# An antibody Fv against the helical surface of YgiN

The target was the quinol monooxygenase YgiN from Pseudomonadota. Its binding site was almost entirely helical, with exposed leucine, methionine and proline side chains lying among charged residues.

Target sequence: MIVRTACLEGTVKPEDIDRFDAFIASEVVPLMKRFPGVRSVRVMRAQAVEDNGPMLHMTFESVYDTVDAMDHAFAHPVRQMLKRKMAEAMPLFEGRLFHITQKLLADEPVLATPELRGTDGSQES

Starting Fv: VH: QVQLQQSGPRLVRPSQTLSLTCAISGDSVSNFNYKWNWIRQSPSRGLEWLGYTRLLSKWKNDYAVSVKSRITVNPDTSRNQFTLQLNSVTPEDTALYYCARGFELYIFDYWGQGTLVTVSS VL: QSALTQPASVSGSPGQSITISCTGTSSNIGFFDFVSWYQQHPDKAPKVLLYYVNERASGVSSRFSGSKSGNTASLTISGLQAEDQADYHCSSYTEDDSVVFGGGTKLTVL

Modelled complex:
Amino acid sequence: MIVRTACLEGTVKPEDIDRFDAFIASEVVPLMKRFPGVRSVRVMRAQAVEDNGPMLHMTFESVYDTVDAMDHAFAHPVRQMLKRKMAEAMPLFEGRLFHITQKLLADEPVLATPELRGTDGSQES
Amino acid sequence: QVQLQQSGPRLVRPSQTLSLTCAISGDSVSNFNYKWNWIRQSPSRGLEWLGYTRLLSKWKNDYAVSVKSRITVNPDTSRNQFTLQLNSVTPEDTALYYCARGFELYIFDYWGQGTLVTVSS
Amino acid sequence: QSALTQPASVSGSPGQSITISCTGTSSNIGFFDFVSWYQQHPDKAPKVLLYYVNERASGVSSRFSGSKSGNTASLTISGLQAEDQADYHCSSYTEDDSVVFGGGTKLTVL
Repeated sequence: MIVRTACLEGTVKPEDIDRFDAFIASEVVPLMKRFPGVRSVRVMRAQAVEDNGPMLHMTFESVYDTVDAMDHAFAHPVRQMLKRKMAEAMPLFEGRLFHITQKLLADEPVLATPELRGTDGSQES
Repeated sequence: QVQLQQSGPRLVRPSQTLSLTCAISGDSVSNFNYKWNWIRQSPSRGLEWLGYTRLLSKWKNDYAVSVKSRITVNPDTSRNQFTLQLNSVTPEDTALYYCARGFELYIFDYWGQGTLVTVSS
Repeated sequence: QSALTQPASVSGSPGQSITISCTGTSSNIGFFDFVSWYQQHPDKAPKVLLYYVNERASGVSSRFSGSKSGNTASLTISGLQAEDQADYHCSSYTEDDSVVFGGGTKLTVL
């Protein structure tokens, strides 16, 4: 699986954060969900940036089966509509936008794990 | 509970300005989750979206191309209402006018009661 | 002329299923899955039934369902009841960030 991540590096003024988040949720996310072949979308606002990392404010993840599926989705006109919708909110944001395409190596829920046998010294003696 | 209550004159003469008001209770015109729309209905054209106002970085308006040169939609935050002004009306503007709250991409979940406006001499 | 085409009227008997069509273009219905349906009883404001093609608004019966194929969206009402007699309007988001409506369909329950 492939994850395409859009990153907003920069800041939104504290007084504008709620309206920025609301616009993203109400007008951007619905369009993201309509890209052909998209499996899921996730949008996250950074809580903290550690270790002198880039000042990421918000990330937008979209999941596809393959790079070819993603390329097909990105040819759809909804991509330009998403760009225009984002442009309405960008006056609230100071910074830059960049993208990462990633191969998903693991996506495991944290569940009660099966008990592993053979590591308990009381079992074999 | 959200309610939209309309008011305004029901008879307007040709070339004059049609003005309607929509008062909001149970929500705020400044709620950035919503757009505050005007929609009209006539027997010949059915339902027709006219435009909205909404608050984001600043107050933003967007209008249907067919009326864009003549329409203004204004918020009034102190009275928690919004208005429609349609200039230079003709008999073709005769219609039942609705205000409506819109969410996301033009889903209209709460509507005013409607105001029938007749444009004639 | 409405931007979306609906039949002027449809009719059905109680208990039957009926379908109302809504046909647009590649710049609206064919471009997006952002179709809504509104029910309007006489002398009342429209009430949203469905949005995003087939998502029911709060309190709307599961007898109402929607679908879309190409440039045509459809509203299906199963188990037709007398109170379903009303006008039905479709709407679609458009590629210029606007919204257009169909001309409306009068449903008569016989």

All structures and outcomes were computed rather than measured, so every effect on binding should be read as a prediction. Antibody residues carry H: or L: for the heavy or light chain, and target residues have no prefix. Numbering runs sequentially along each chain rather than following an antibody scheme. Each mutant was compared with the parent sequence, meaning the best design up to that point.

## Salt bridges to Glu27 and Arg34

The first change, H:R54H, replaced a CDR-H2 arginine that formed a salt bridge with Glu27. It was predicted to be neutral. The histidine only grazed Phe23 and Glu27, while H:Leu56 and L:Phe32 gained contacts elsewhere. H:Lys35 also paired with Glu27, which may have made the arginine's bridge dispensable.

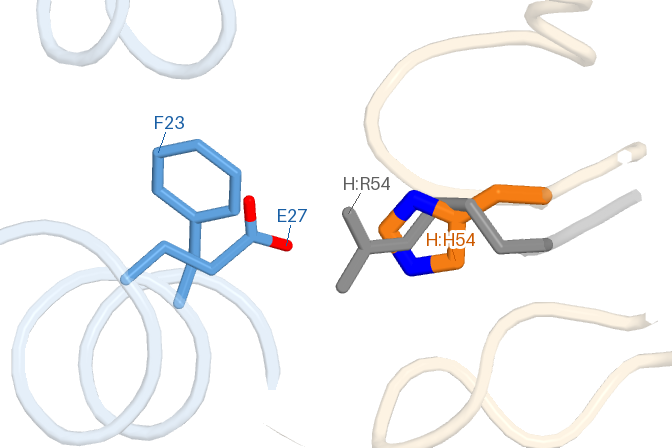
H:R54H is shown near Phe23 and Glu27, with the old side chain in gray, the new one in orange and target residues in blue. The close-ups each come from a single predicted structure, whose polar contacts are dashed; a bond that most other predictions lack is treated as absent in the text.

In CDR-L1, L:Asp33 lay against Arg34 and formed a salt bridge with it. Lengthening this acid through L:D33E was expected to neither help nor hurt. The glutamate still touched Arg34 but lost the bridge, suggesting that this ion pair contributed little on balance.

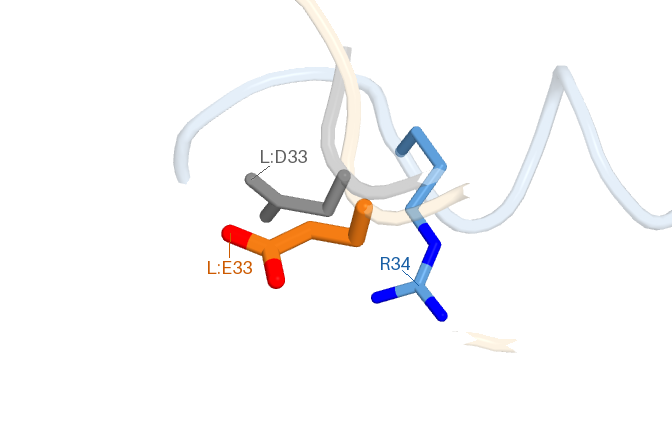
L:D33E is shown beside the target's Arg34.

## CDR-H2 and the third loops

The next mutant combined H:S57Y, H:E104S and L:E95I. H:Ser57 had rested on Leu92 and H:Glu104 on Ser26, while L:Glu95 had skimmed Met81 and Arg84. Together the changes were predicted to be neutral. The tyrosine reached Pro91 as well as Leu92, the serine hydrogen-bonded to the Ser26 backbone, and the isoleucine remained peripheral. H:Lys60 lost its salt bridge to Glu88, so gains and losses may have cancelled.

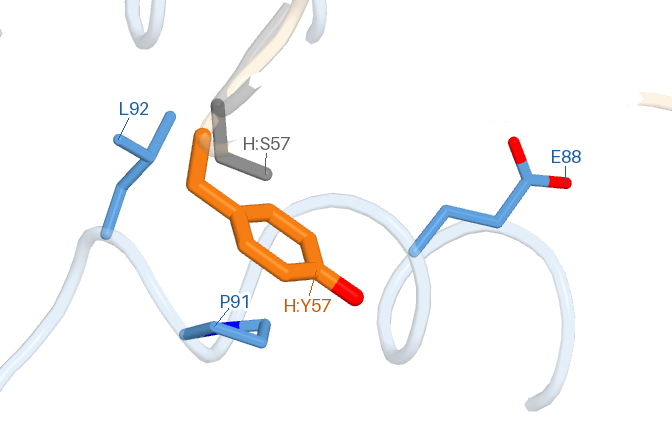
H:S57Y is drawn with Glu88, Pro91 and Leu92.

H:R54S put a small polar residue in place of the arginine paired with Glu27. The prediction was again neutral. Serine made no lasting contact with the target, and L:Phe32 picked up Leu31. With both histidine and serine tolerated, the interface did not appear to depend on H:Arg54.

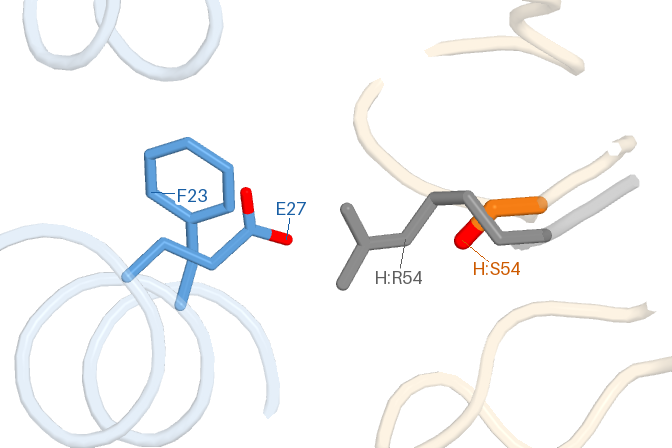
H:R54S is shown with Phe23 and Glu27.

## CDR-L1 and CDR-H3

L:F31R exchanged a ring lying across His76, Pro77 and Met81 for a long, charged side chain. No appreciable effect on binding was expected. The arginine kept contact with His76 and Pro77 and made a backbone hydrogen bond to His76, though L:Asp33 lost its bridge to Arg34. L:Phe34 took up contact with Met81 and L:Phe32 with His76 and Pro77, so neighboring rings may have compensated.

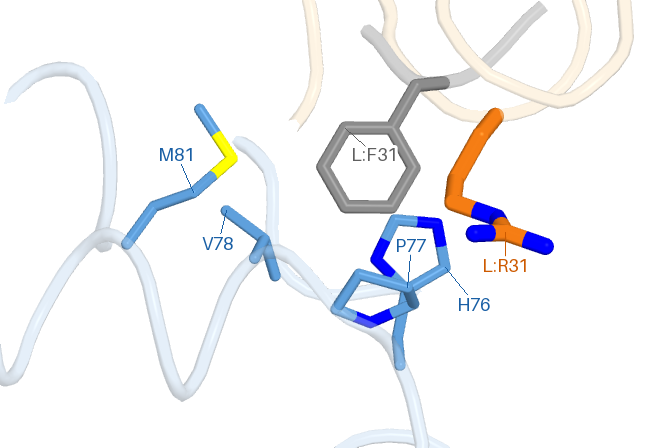
L:F31R appears among His76, Pro77, Val78 and Met81.

H:E104D shortened the CDR-H3 glutamate that leaned on Ser26. This mutant was predicted to be neutral. Aspartate met the same residue with the same charge, which probably left the local chemistry much as it had been.

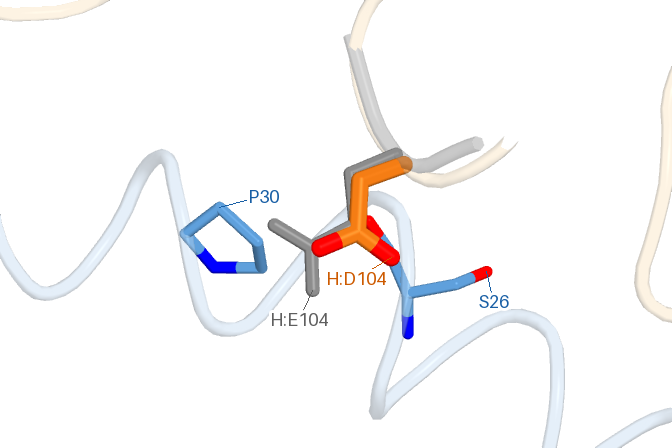
H:E104D is drawn next to Ser26 and Pro30.

L:Phe32 contacted Met81, and L:F32L replaced its ring with a smaller, branched hydrophobic group. The change was predicted to be beneficial and entered the parent sequence. Leucine settled against Arg34 and Val78, while L:Phe31 gained a backbone hydrogen bond to His76 and L:Asp97 reached Met81. Its shape plausibly fitted better between the valine and the aliphatic stem of the arginine.

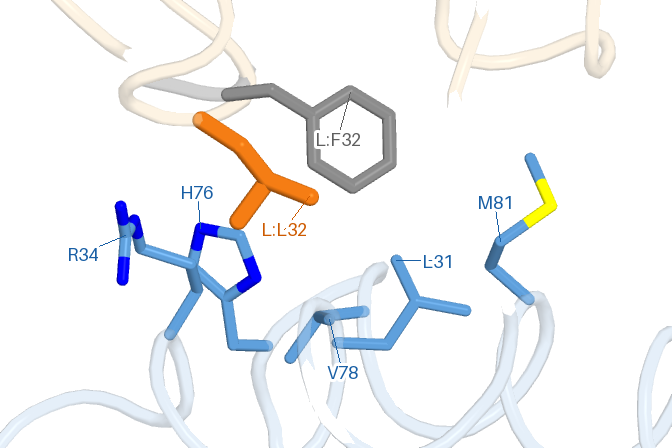
L:F32L is shown with Leu31, Arg34, His76, Val78 and Met81.

H:E104G removed the side chain that touched Ser26 altogether. This was expected to help, and the glycine was carried forward. It only brushed Ser26 and Glu27, but L:Tyr52 now met Pro30 and L:Asp33 traded its packing against Arg34 for a backbone hydrogen bond. The bond from L:Phe31 to His76 disappeared. Losing bulk and negative charge near Glu27, or gaining backbone freedom, may have let the loops seat more comfortably, which aspartate would not have allowed.

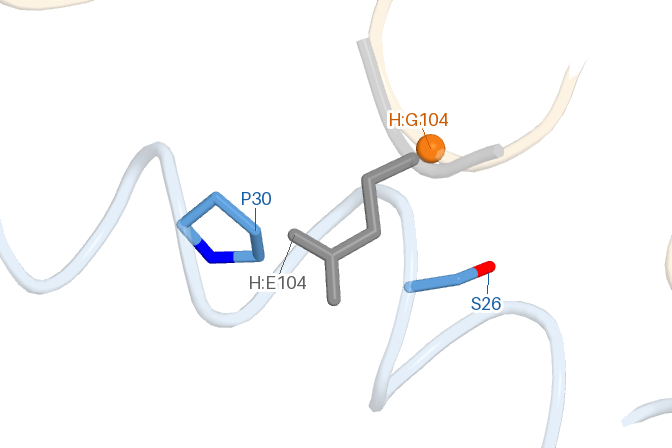
H:E104G appears beside Ser26 and Pro30.

## The light chain around Pro30, Arg34 and Val78

In CDR-L2, L:Y52L replaced the tyrosine resting on Pro30. The computed effect was neutral. Leucine made only a glancing contact with Arg34, and L:Asp97 lost its hold on Met81 and Lys85. Meanwhile H:Leu56 met Glu88, H:Phe103 met Ser26, and L:Asp33 switched to a salt bridge with Arg34. These shifts may have offset one another.

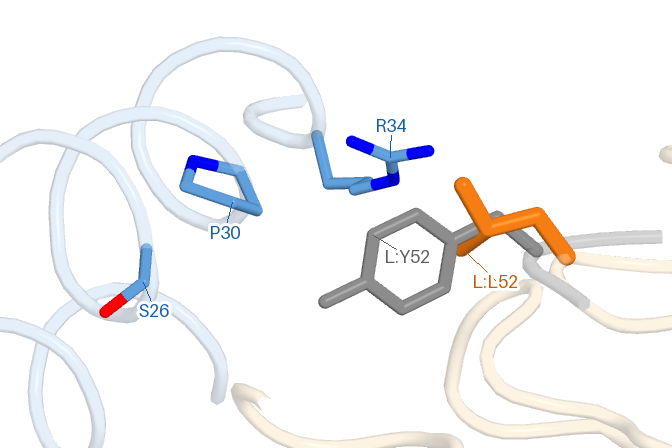
L:Y52L is drawn with Ser26, Pro30 and Arg34.

L:L32F restored phenylalanine where leucine had been touching Arg34 and Val78. The reversal was predicted to be deleterious. The ring reached both of those residues and Met81 too, so its contacts alone did not explain the result. L:Asp97 lost Met81, and L:Asp33 exchanged its backbone hydrogen bond for a salt bridge. Leucine had now outranked phenylalanine in two backgrounds, suggesting that fit mattered more here than reach.

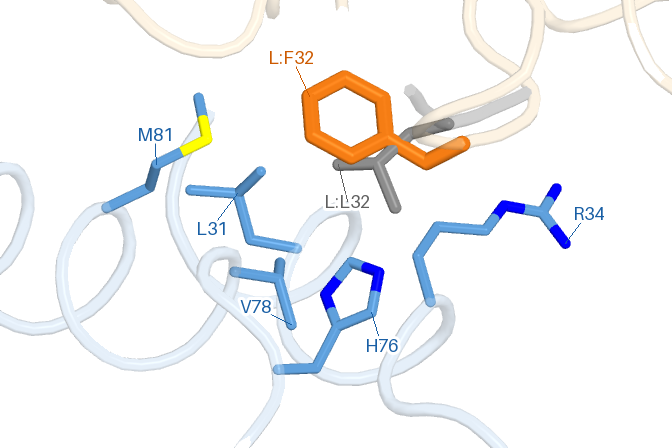
L:L32F is shown among Leu31, Arg34, His76, Val78 and Met81.

H:G104S, L:L32G and L:E55T were made together. The glycine had been at the fringe of Ser26 and Glu27, the leucine had sat against Arg34 and Val78, and the glutamate had no consistent partner on the target. The combination was expected to hurt. H:Ser104 hydrogen-bonded to the Ser26 backbone, L:Gly32 scarcely reached Arg34, and L:Thr55 stayed out of the interface. Loss of the leucine's hydrophobic contact and the return of a side chain at H:104 were both plausible causes, but their effects could not be separated.

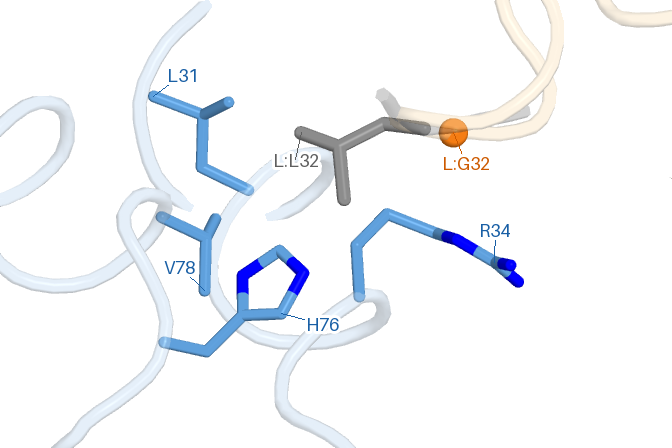
L:L32G is drawn with Leu31, Arg34, His76 and Val78.

## The surface from Leu31 to Leu92

Another mutant joined H:S57D, H:L105F and L:Y93L. In the parent sequence, H:Ser57 touched Leu92, H:Leu105 touched Glu27 and Leu31, and L:Tyr93 touched Met81. This set was predicted to be beneficial, and all three changes were kept.

Each new residue retained the old partners, with H:Asp57 adding Pro91 and H:Phe105 adding Pro30 and Lys85. H:Leu56 gained Glu88, H:Lys60 moved from a salt bridge with Glu88 to a hydrogen bond with its backbone, and L:Tyr52 left Pro30. Broader coverage of the helices may have helped, but no single change could be credited.

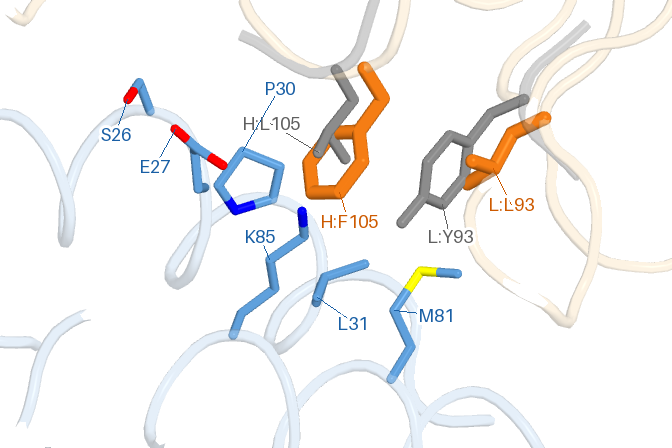
H:L105F and L:Y93L are shown with Ser26, Glu27, Pro30, Leu31, Met81 and Lys85.

H:F105L then reverted only the ring that spanned Glu27, Pro30, Leu31 and Lys85. Its predicted effect was neutral, and phenylalanine stayed in the parent sequence. Leucine held Glu27 and Leu31, while L:Tyr52 returned to Pro30, perhaps covering for the ring. The preceding gain thus did not seem to require phenylalanine, which pointed toward H:S57D, L:Y93L or both.

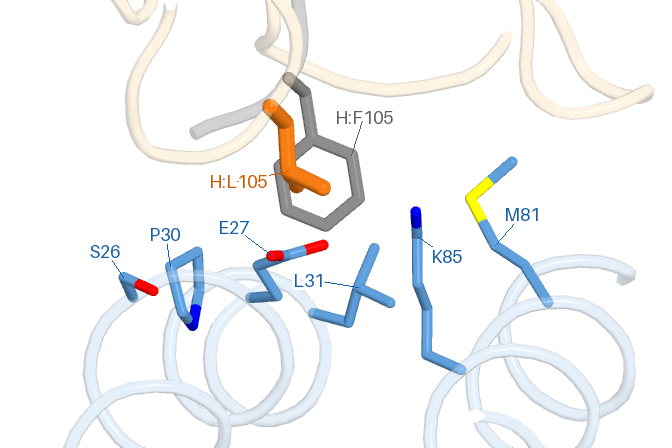
H:F105L appears with Ser26, Glu27, Pro30, Leu31, Met81 and Lys85.

## CDR-H1 at Arg19

H:F32E placed an acid where a ring had covered Asp18, Arg19 and Ala22. It was expected to make little difference. Glutamate kept Arg19 and Ala22 but brought its charge close to that of Asp18. New backbone hydrogen bonds from H:Ser30 and H:Leu55 to Arg19 may have balanced both this repulsion and the withdrawal of H:Leu56 from Arg19 and Leu92.

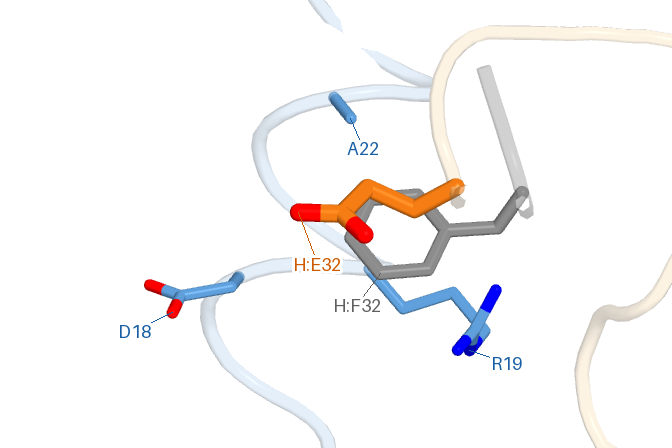
H:F32E is drawn beside Asp18, Arg19 and Ala22.

## CDR-L1 and the Glu88 edge

H:K60Y, L:F31S and L:L32I came as a set. The lysine had bonded to the Glu88 backbone, the phenylalanine had covered His76, Pro77, Val78 and Met81, and the leucine had met Arg34 and Val78. The mutant was predicted to be deleterious. H:Tyr60 only skimmed Pro91, L:Ser31 made just a backbone hydrogen bond to His76, and L:Ile32 lay against Met81 instead. H:Leu56 also lost its packing against Arg19, Glu88 and Leu92. Reduced nonpolar contact on both chains probably outweighed additions such as a salt bridge from L:Asp97 to Arg84, though no individual change could be blamed.

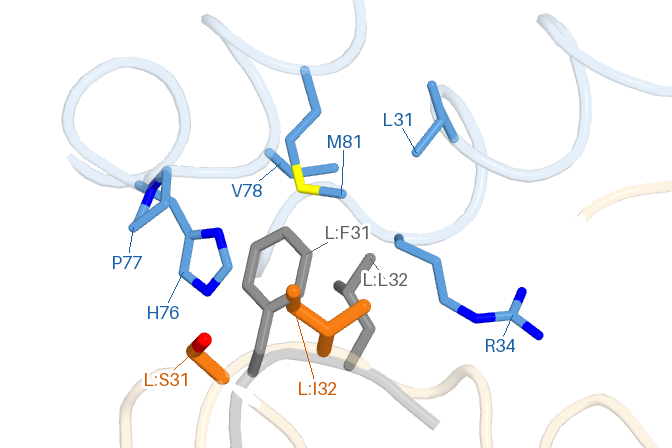
L:F31S and L:L32I are shown with Leu31, Arg34, His76, Pro77, Val78 and Met81.

L:F34W enlarged a ring that sat against Pro30, Leu31 and Arg34. The change was expected to hurt. Tryptophan kept Pro30 and Arg34 but lost Leu31, and H:Phe105 no longer reached Pro30. The indole was probably too bulky for a patch shared with CDR-H3.

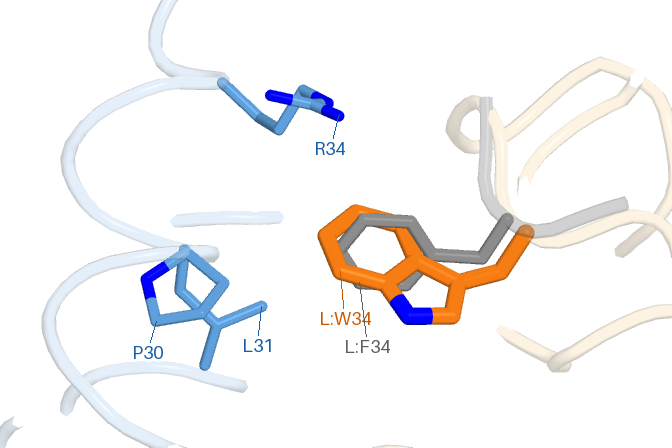
L:F34W appears next to Pro30, Leu31 and Arg34.

## The whole interface

The best design overall carried H:S57D, H:E104G, H:L105F, L:F32L and L:Y93L. It was predicted to be far better than the starting Fv, and its interface was modeled with confidence.

Final Fv: VH: QVQLQQSGPRLVRPSQTLSLTCAISGDSVSNFNYKWNWIRQSPSRGLEWLGYTRLLDKWKNDYAVSVKSRITVNPDTSRNQFTLQLNSVTPEDTALYYCARGFGFYIFDYWGQGTLVTVSS VL: QSALTQPASVSGSPGQSITISCTGTSSNIGFLDFVSWYQQHPDKAPKVLLYYVNERASGVSSRFSGSKSGNTASLTISGLQAEDQADYHCSSLTEDDSVVFGGGTKLTVL

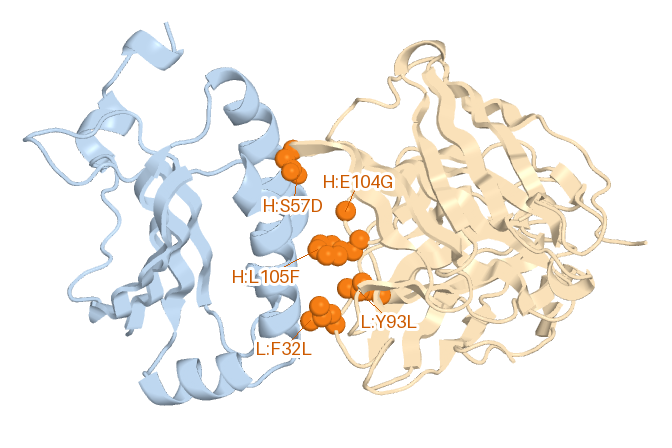
The final complex is shown with the target in pale blue, the binder in pale orange and side chains that differ from the start as orange spheres.

Against this site, the predictions favored closely fitting hydrophobic side chains in CDR-L1: leucine at L:32 against Arg34 and Val78, and phenylalanine at L:34 over Pro30 and Leu31. In CDR-H3 they favored glycine over glutamate at H:104, followed by either leucine or phenylalanine at H:105 to cover Glu27 and Leu31. Aspartate at H:57 near Pro91 and leucine at L:93 on Met81 were supported only as part of a combination.

H:Leu56 lay across Phe23 and Leu92, while H:Lys35 and L:Asp97 supplied charges complementary to Glu27 and Lys85, although none of these was varied. Single changes at H:32, H:54, L:31, L:33 and L:52 were tolerated, even when a ring or a salt bridge was lost. The predictions argued against extra bulk in CDR-L1, namely phenylalanine at L:32 or tryptophan at L:34, and against combinations that stripped this loop of its hydrophobic contact with Val78.